Editing a minibinder against a mycobacterial DUF6294 protein

The target is a DUF6294 domain-containing protein from Mycobacterium, and the binder is a two-helix design of 69 residues.

Target sequence: MTPETTFDGDAPYAEPTLDKKQPACKSAPPVDLLSDVRERPVPSPYDVARKWWVWSGVTRVGDCALRDEMLTIRADGTANFFAHVKSSDDADRWVFHGGISLLDVHGVVLWTGPKLVGPPMTWQDEWTTWDEDFTFPTVWFESAAGARINQAHC

Starting design: SREELIAMIKEKYNKAVDNALKAEFLLFLVANDKEGSEKTKAFRFKLAMKLIDKVKKLVKEIEELEKQL

Predicted structure:
Amino acid sequence: MTPETTFDGDAPYAEPTLDKKQPACKSAPPVDLLSDVRERPVPSPYDVARKWWVWSGVTRVGDCALRDEMLTIRADGTANFFAHVKSSDDADRWVFHGGISLLDVHGVVLWTGPKLVGPPMTWQDEWTTWDEDFTFPTVWFESAAGARINQAHC
Amino acid sequence: SREELIAMIKEKYNKAVDNALKAEFLLFLVANDKEGSEKTKAFRFKLAMKLIDKVKKLVKEIEELEKQL
């Protein structure tokens, strides 16, 4: 396994950067809304509770890069995976062969989704947005405290 | 039906919230990711603006559907 380096993904070279993200996901940091979006928010009857997690840094496998990942789940059993992906030489796709797992507070797998196959990437080494909806059993929403991308390959 | 309209509104509302969160995440990275190139920051910013445009469209669609209730 080659040590990963983090860089912006636009350059042919890498500079030393901050610590690499773990293969398992992290809970999203608390969102401090920029100054006073609403002093007294009014509950919407349409609102559904949600949780989200992000991964930091850049993941590299071969000529492919993956960054800016966000997983969002809702209490109604809907989920969304969002990320930026690219390949330097091939019209490849990222594949999460083991899907995405939801984890409890102890890191124990609650549920694992199906294999996910990302969009085709341009061989012009340009970032492509991966934005994909899927579903999960609602029973796991309350216990979900983290997520893990499994067997990411390109 | 009224139930179908309410379901459509709920889906659009929550998609709008999701898109707003994605935009906020990308703008946070523009401001705070010290390791990103100017090209990466521009890409994130452009996409954040597109996501905000989608939020505006969804809000407008919600307003139109609410008139049918």
């Amino acid at each position: 396994m080659t040590p990963e380096t983090t860089f912006d993904g636009d350059a042919p070279y890498a500079e030393p950067t901050l610590d690499k993200k773990q293969p398992a996901c992290k809970s999203a940091p608390p969102v401090d809304l920029l100054s006073d979006v609403r002093e007294r928010p009014v509950p919407s009857p349409y609102d559904v509770a949600r949780k989200w997690w992000v991964w930091s840094g850049v993941t590299r496998v071969g000529d492919c890069a993956l960054r800016d990942e966000m997983l969002t789940i809702r209490a109604d059993g809907t989920a969304n995976f969002f990320a930026h992906v690219k390949s330097s030489d091939d019209a490849d796709r990222w594949v999460f062969h083991g899907g995405i797992s939801l984890l409890d507070v102890h890191g124990v797998v609650l549920w694992t989704g199906p294999k996910l196959v990302g969009p085709p990437m341009t061989w012009q080494d340009e970032w492509t947005t991966w934005d994909e909806d899927f579903t999960f059993p609602t029973v796991w929403f309350e216990s979900a405290a983290g997520a893990r991308i499994n067997q990411a390959h390109c | 039906s009224r139930e179908e309209l309410i379901a459509m509104i709920k889906e659009k509302y929550n998609k709008a919230v999701d898109n707003a969160l994605k935009a906020e995440f990308l703008l946070f990275l523009v401001a705070n990711d010290k390791e990103g190139s100017e090209k990466t920051k521009a890409f994130r910013f452009k996409l954040a603006m597109k996501l905000i445009d989608k939020v505006k469209k969804l809000v407008k669609e919600i307003e139109e559907l609410e008139k049918q209730l």

The binder's first helix rests Ile9, Lys10 and Tyr13 against target Tyr46, then crosses the target's strands. Its Asn14 hydrogen-bonds to the backbone of target Tyr46 and Val48, and its Asp18 forms salt bridges with target Arg50 and Arg74. From the second helix, binder Phe43 meets target His84 and Trp127.

Every structure here is predicted, and every effect on binding is computed from those models rather than measured. Each round edits the current lead, the best design so far. Residues belong to the binder unless assigned to the target.

1. The first round combines p.Val17Ala, p.Ser37Ala and p.Lys39Ile. Val17 rests on target Arg50, while the other two have no lasting partner. Predicted binding is essentially unchanged, and the starting design stays. Ala17 only grazes that arginine, but the binder shifts and Leu21 reaches target Met70, perhaps compensating.

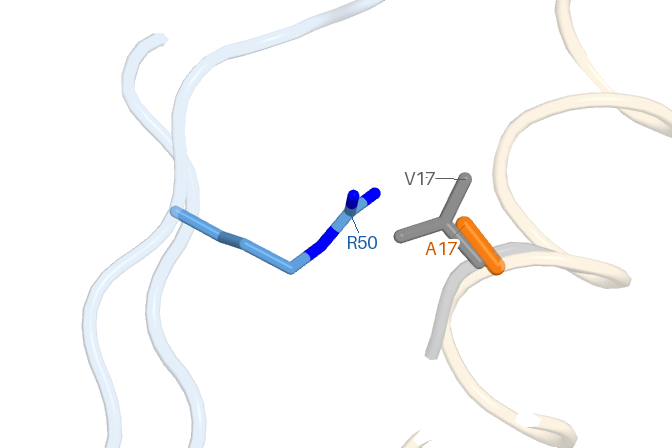
The edit p.Val17Ala beside target Arg50, with the old side chain gray, the new one orange and the target's residues blue. Throughout, dashed lines are the polar contacts of just the one model drawn; only those that persist from model to model count as bonds in the text.

2. Next come p.Met8Gln, at a position without stable target contact, and p.Thr40Ile, where threonine just brushes target Arg67 and Trp127. The result is a large predicted gain, and both edits enter the current lead. Ile40 packs against both target residues, Lys39 hydrogen-bonds to the backbone of target Asp125, and Phe43 reaches target Thr128. Closer seating of the second helix may explain the gain, though neither edit can be credited alone.

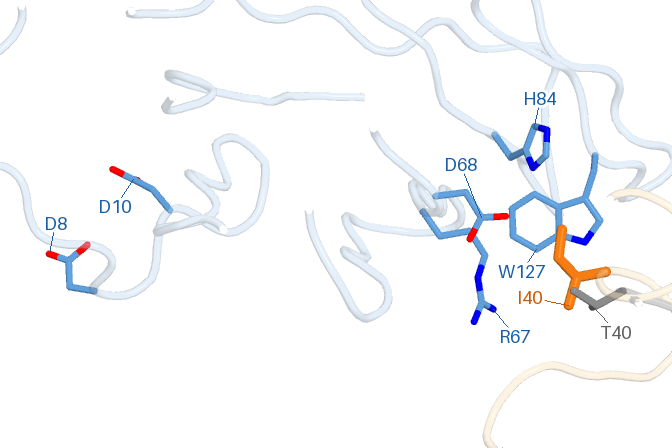
The edit p.Thr40Ile among target Arg67, Asp68, His84 and Trp127.

3. The edits p.Leu21Met and p.Lys22His alter neighbors. Leu21 lies on target Trp52, while Lys22 engages target Asn80, Phe82 and Asp131. A predicted loss follows, and both are dropped. Met21 adds contact with target Arg50, but His22 lacks the salt bridge to target Asp131, and Asn14 loses part of its network. Histidine, shorter and mostly neutral, is probably a poor substitute for lysine here.

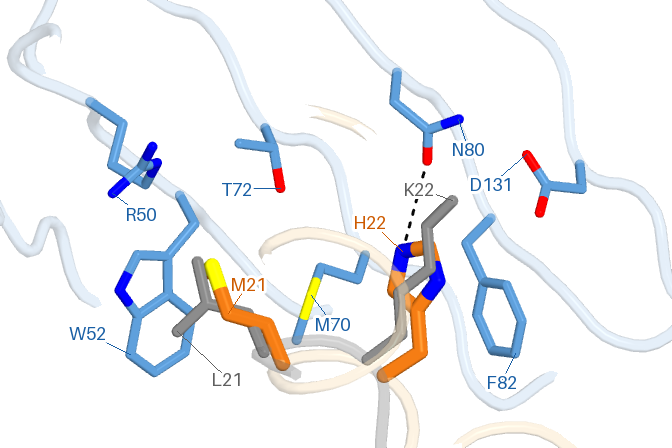
The edits p.Leu21Met and p.Lys22His with target Arg50, Trp52, Asn80, Phe82 and Asp131.

4. This round brings p.Lys10Ile, p.Leu47Val and p.Val59Thr. Lys10 touches target Tyr46, Leu47 covers target Phe82, His84 and Thr129, and Val59 has no regular partner. Together they give a predicted gain and are carried forward. Ile10 keeps the tyrosine contact, and Val47 retains only target His84, which Leu26 now also meets. Asn14 gains contacts with target Arg50 and Arg74. Subtle reseating may help, but the edited residues' own contacts do not explain the gain.

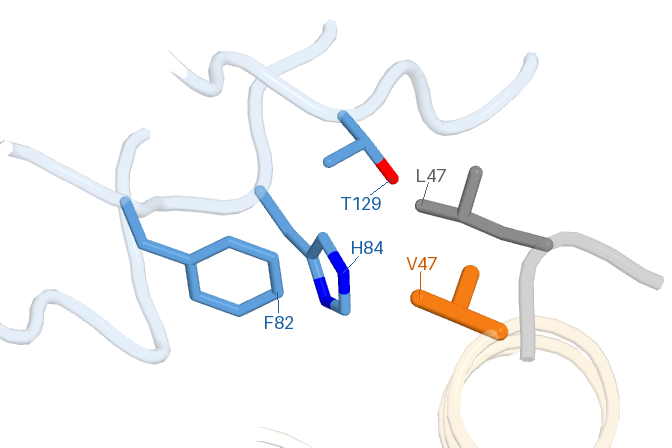
The edit p.Leu47Val opposite target Phe82, His84 and Thr129.

5. The edits are p.Ile10Asp, p.Glu24Met and p.Phe25Arg. Ile10 touches target Tyr46, Glu24 meets target Leu34, and Phe25 spans target Val54, Asp68 and Met70. The set is discarded after a predicted loss. Asp10 and Met24 give up the old packing, and Arg25 leaves target Met70 while forming hydrogen bonds to nearby target backbone. Those bonds may not repay the lost packing and the cost of shielding a charge from water.

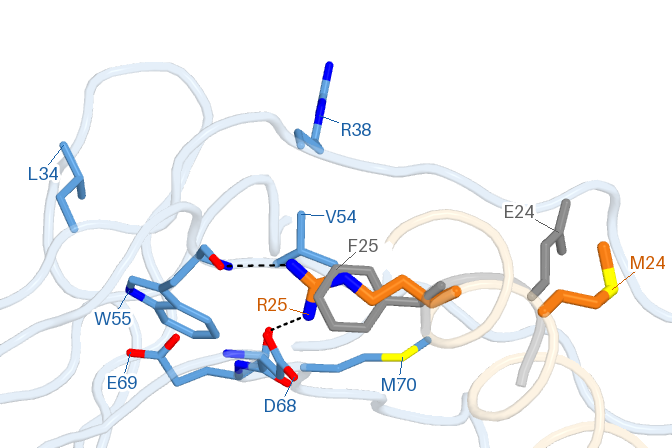
The edits p.Phe25Arg and p.Glu24Met near target Leu34, Val54, Asp68 and Met70.

6. Here p.Ile10Trp enlarges the residue against target Tyr46, and p.Glu66Leu replaces one that skims target Pro43 and Tyr46. The prediction is a loss, so the current lead stands. Trp10 still meets the tyrosine and Leu66 makes no lasting contact, but the binder moves, weakening the contacts of Ile9, Tyr13 and Asn14. The bulky indole may displace this end of the helix.

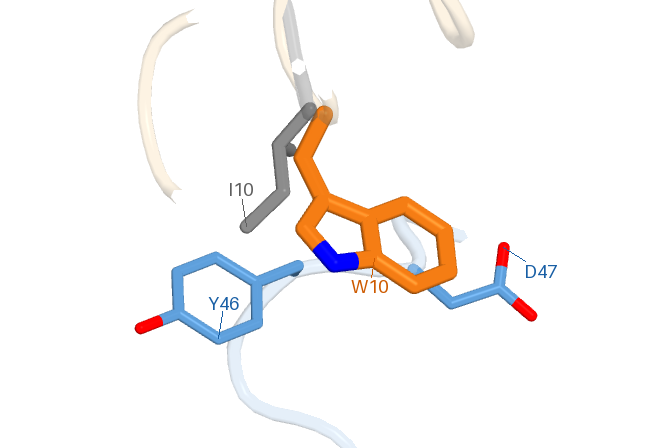
The edit p.Ile10Trp by target Tyr46 and Asp47, with the old binder overlaid on the new pose.

7. Three edits follow: p.Tyr13Ala, p.Asn14Gln and p.Leu29Asn. Tyr13 lies against target Val42, Tyr46 and Asp47; Asn14 bonds to target Tyr46, Val48, Arg50 and Arg74; Leu29 touches target Asp68. They yield a predicted loss and are not kept. In a shifted pose, Ala13 retains only target Tyr46, and Gln14 only a bond from its backbone to target Arg50. A hydrogen bond from Asn29 to target Asp68 apparently cannot compensate. The network at position 14 may depend on asparagine's exact length.

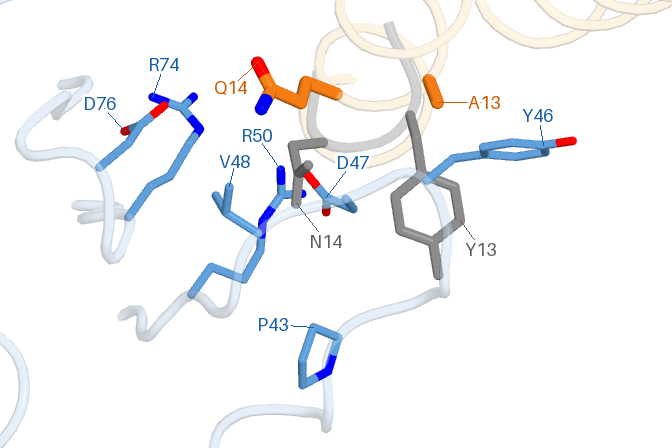
The edits p.Asn14Gln and p.Tyr13Ala with target Tyr46, Asp47, Val48, Arg50 and Arg74.

8. This round joins p.Asp18Glu, p.Leu26Lys and p.Val55Trp. Asp18 pairs with target Arg50 and Arg74, Leu26 contacts target Asp68, Phe82 and His84, and Val55 meets target Val37. A predicted loss leaves the current lead in place. Glu18 forfeits the salt bridges and approaches the like charge of target Asp133, a plausible cause. Lys26 bonds to the backbone of target Asp68, while Trp55 makes only glancing contact.

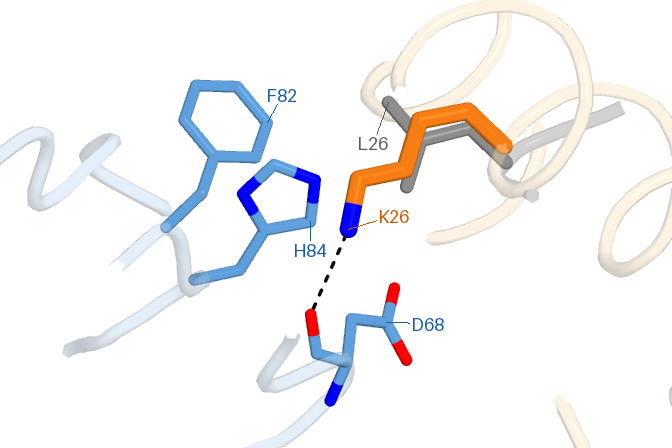
The edit p.Leu26Lys among target Asp68, Phe82 and His84.

9. Next are p.Leu26Ile, p.Ile40Arg and p.Leu58Phe. Leu26 sits on target Asp68, Phe82 and His84, and Ile40 on target Arg67 and Trp127; Leu58 has no stable partner. The outcome is a predicted loss, and none is retained. Ile26 loses the histidine, and Arg40 leaves the tryptophan while staying against target Arg67. Repulsion may explain why the binder shifts and the Asp33 salt bridge to that arginine breaks.

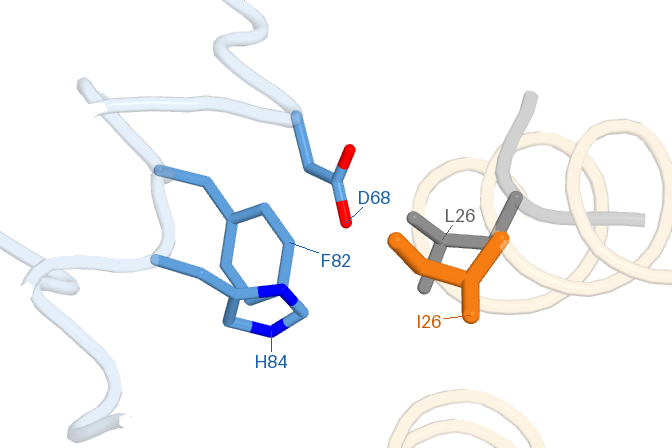
The edit p.Leu26Ile beside target Asp68, Phe82 and His84.

10. The edits p.Ile40Thr and p.Val47Asp make two residues polar, the first facing target Arg67 and Trp127, the second target His84. Predicted binding holds level, and the current lead remains. With the binder repositioned, Thr40 hydrogen-bonds to target Trp127, and Asp47 to target His84 and Thr129. Polar bonds seem able to stand in for nonpolar packing here.

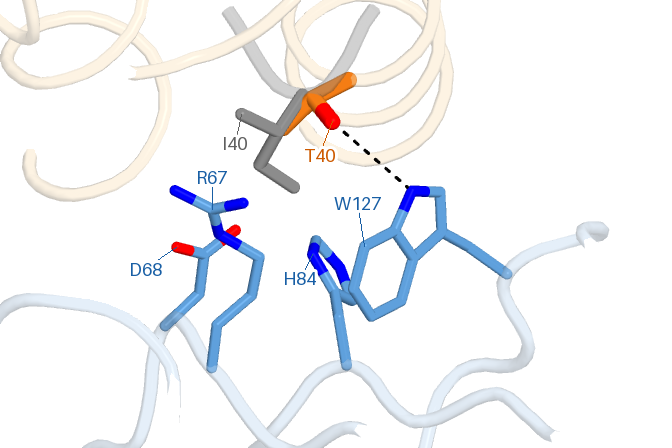
The edit p.Ile40Thr with target Arg67, Asp68, His84 and Trp127.

11. This round applies p.Ile10Lys, p.Phe25His and p.Thr59Glu. Ile10 touches target Tyr46, Phe25 covers target Val54, Asp68 and Met70, and Thr59 lacks a regular partner. Neither gain nor loss is predicted, so nothing is adopted. Lys10 and His25 preserve the packing, His25 adds a bond to the backbone of target Asp68, and Glu59 grazes target Glu39. A flat ring may be what suits position 25.

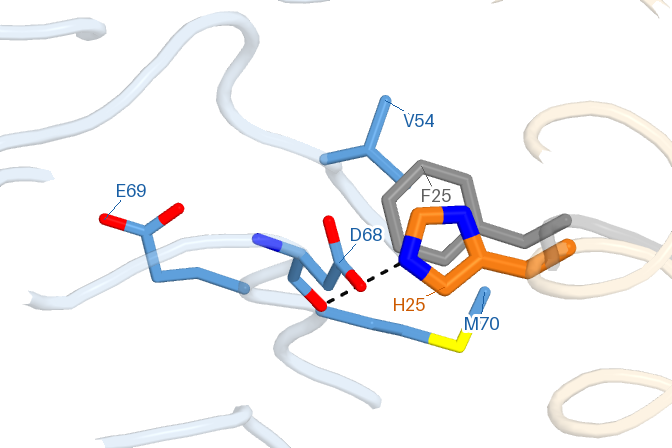
The edit p.Phe25His against target Val54, Asp68, Glu69 and Met70.

12. Two tryptophans arrive with p.Tyr13Trp and p.Lys22Trp. Tyr13 contacts target Val42, Tyr46 and Asp47, and Lys22 contacts target Asn80, Phe82 and Asp131. The predicted loss is large, and the pair is rejected. Both rings find packing, and Trp13 hydrogen-bonds to target Asp47. However, position 22 loses its polar bonds, and Asn14 releases the target backbone. Added bulk probably disrupts these precise interactions, even though Lys15 takes over the salt bridge to target Asp131.

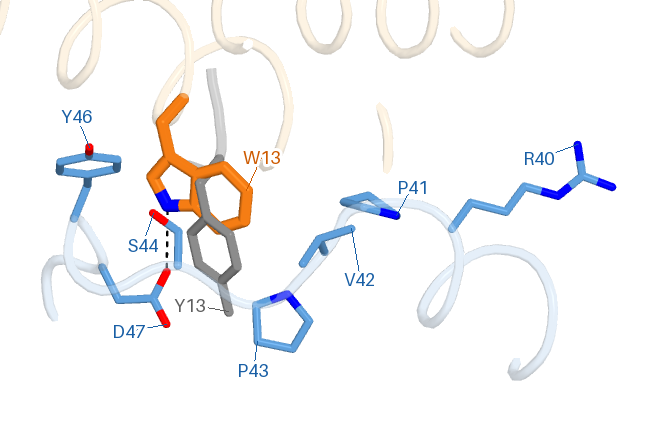
The edit p.Tyr13Trp near target Val42, Ser44, Tyr46 and Asp47.

13. Now p.Ile10Lys, beside target Tyr46, accompanies p.Asn19Asp and p.Glu63Lys, at positions without lasting contact. The prediction is about even, and the current lead is kept. Despite a shift in pose, Lys10 lies on the tyrosine and the other two remain unengaged. Lysine's aliphatic stem likely does the same job as isoleucine.

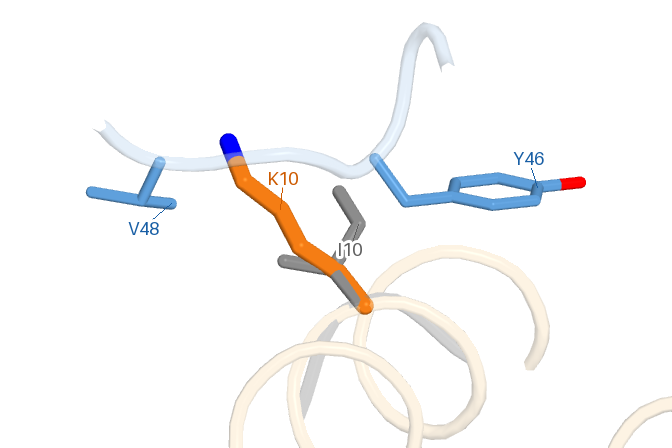
The edit p.Ile10Lys by target Tyr46 and Val48, with the old binder overlaid on the new pose.

14. The edit p.Phe25His, over target Val54, Asp68 and Met70, is paired with p.Thr59Val, at a residue with no steady partner. Modelled binding is much the same, so neither is carried forward. His25 again keeps the packing and bonds to the backbone of target Asp68, while Val59 stays unengaged. The new bond may merely offset the cost of desolvating histidine.

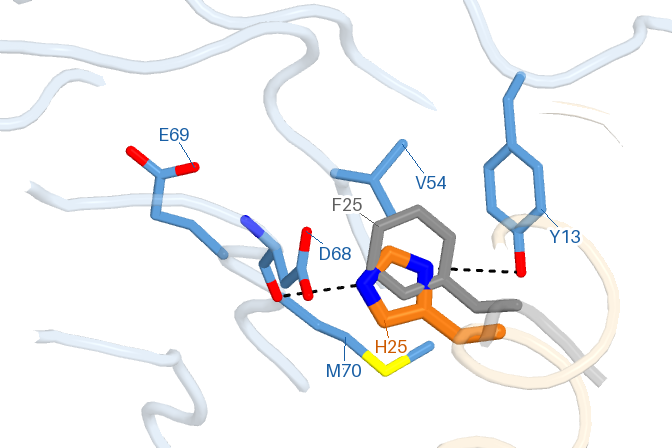
The edit p.Phe25His with target Val54, Asp68, Glu69 and Met70.

15. The edits are p.Glu24Asp, p.Gly36Ala and p.Ile40Thr. Glu24 meets target Leu34, Gly36 brushes target Arg67, and Ile40 contacts target Arg67 and Trp127. No clear change is predicted, and the current lead holds. Asp24 moves to target Leu33, Ala36 has no partner, and Thr40 hydrogen-bonds to target Arg67. The shifted binder loses its Asp33 salt bridge and some second-helix contacts, but new packing against target Met70 and Phe82 may balance this.

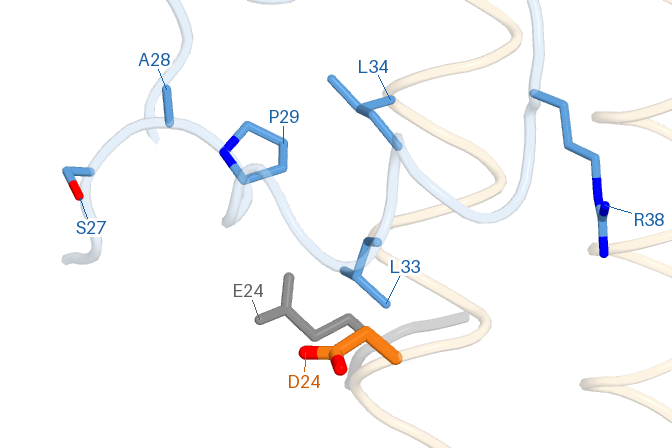
The edit p.Glu24Asp near target Pro29, Leu33, Leu34 and Arg38.

16. In p.Ile10Met and p.Leu51Ile, the old residues respectively rest on target Tyr46 and skim target Phe82. The predicted effect is neutral, and the edits are set aside. Met10 keeps the tyrosine contact and Ile51 settles against the phenylalanine. These conservative exchanges probably alter the buried surface too little to matter.

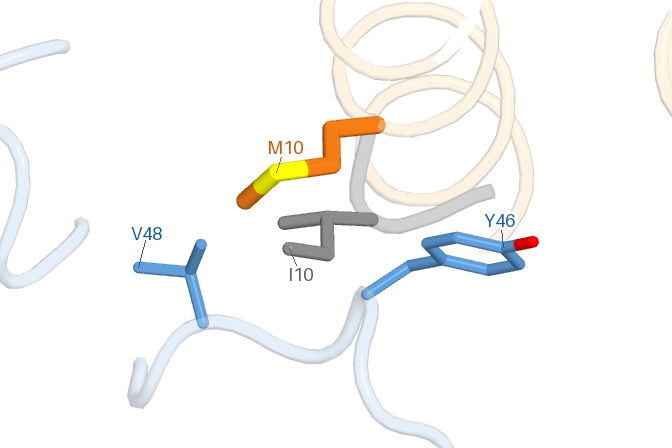
The edit p.Ile10Met beside target Tyr46 and Val48.

The best design overall is that of round 4, carrying p.Met8Gln, p.Lys10Ile, p.Thr40Ile, p.Leu47Val and p.Val59Thr. It shows a large predicted gain over the start, with a confidently modelled interface.

Final design: SREELIAQIIEKYNKAVDNALKAEFLLFLVANDKEGSEKIKAFRFKVAMKLIDKVKKLTKEIEELEKQL

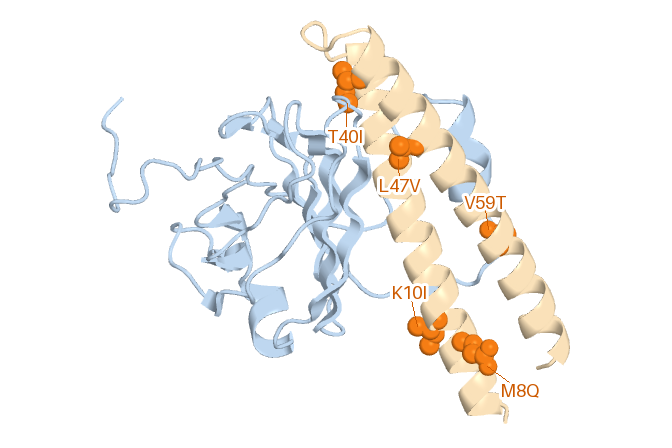
The final complex, with the target pale blue, the binder pale orange and side chains that differ from the start as orange spheres.

The predictions favor a first helix with precisely sized polar residues: Asn14 against the backbone of target Tyr46 and Val48, Asp18 at target Arg50 and Arg74, and Lys22 reaching target Asp131. Around these they favor Tyr13, an aliphatic stretch at position 10 (isoleucine, lysine or methionine) for target Tyr46, phenylalanine or histidine at 25, and Leu26 over target Phe82 and His84. On the second helix, Ile40 and Val47 flank Phe43 in the best design, although hydrogen-bonding replacements can perform comparably. Since the edits came in groups, individual preferences remain inferences. The predicted losses argue against tryptophan at 10, 13 or 22, aspartate at 10, arginine at 25 or 40, and lengthening Asn14 or Asp18 by even one methylene.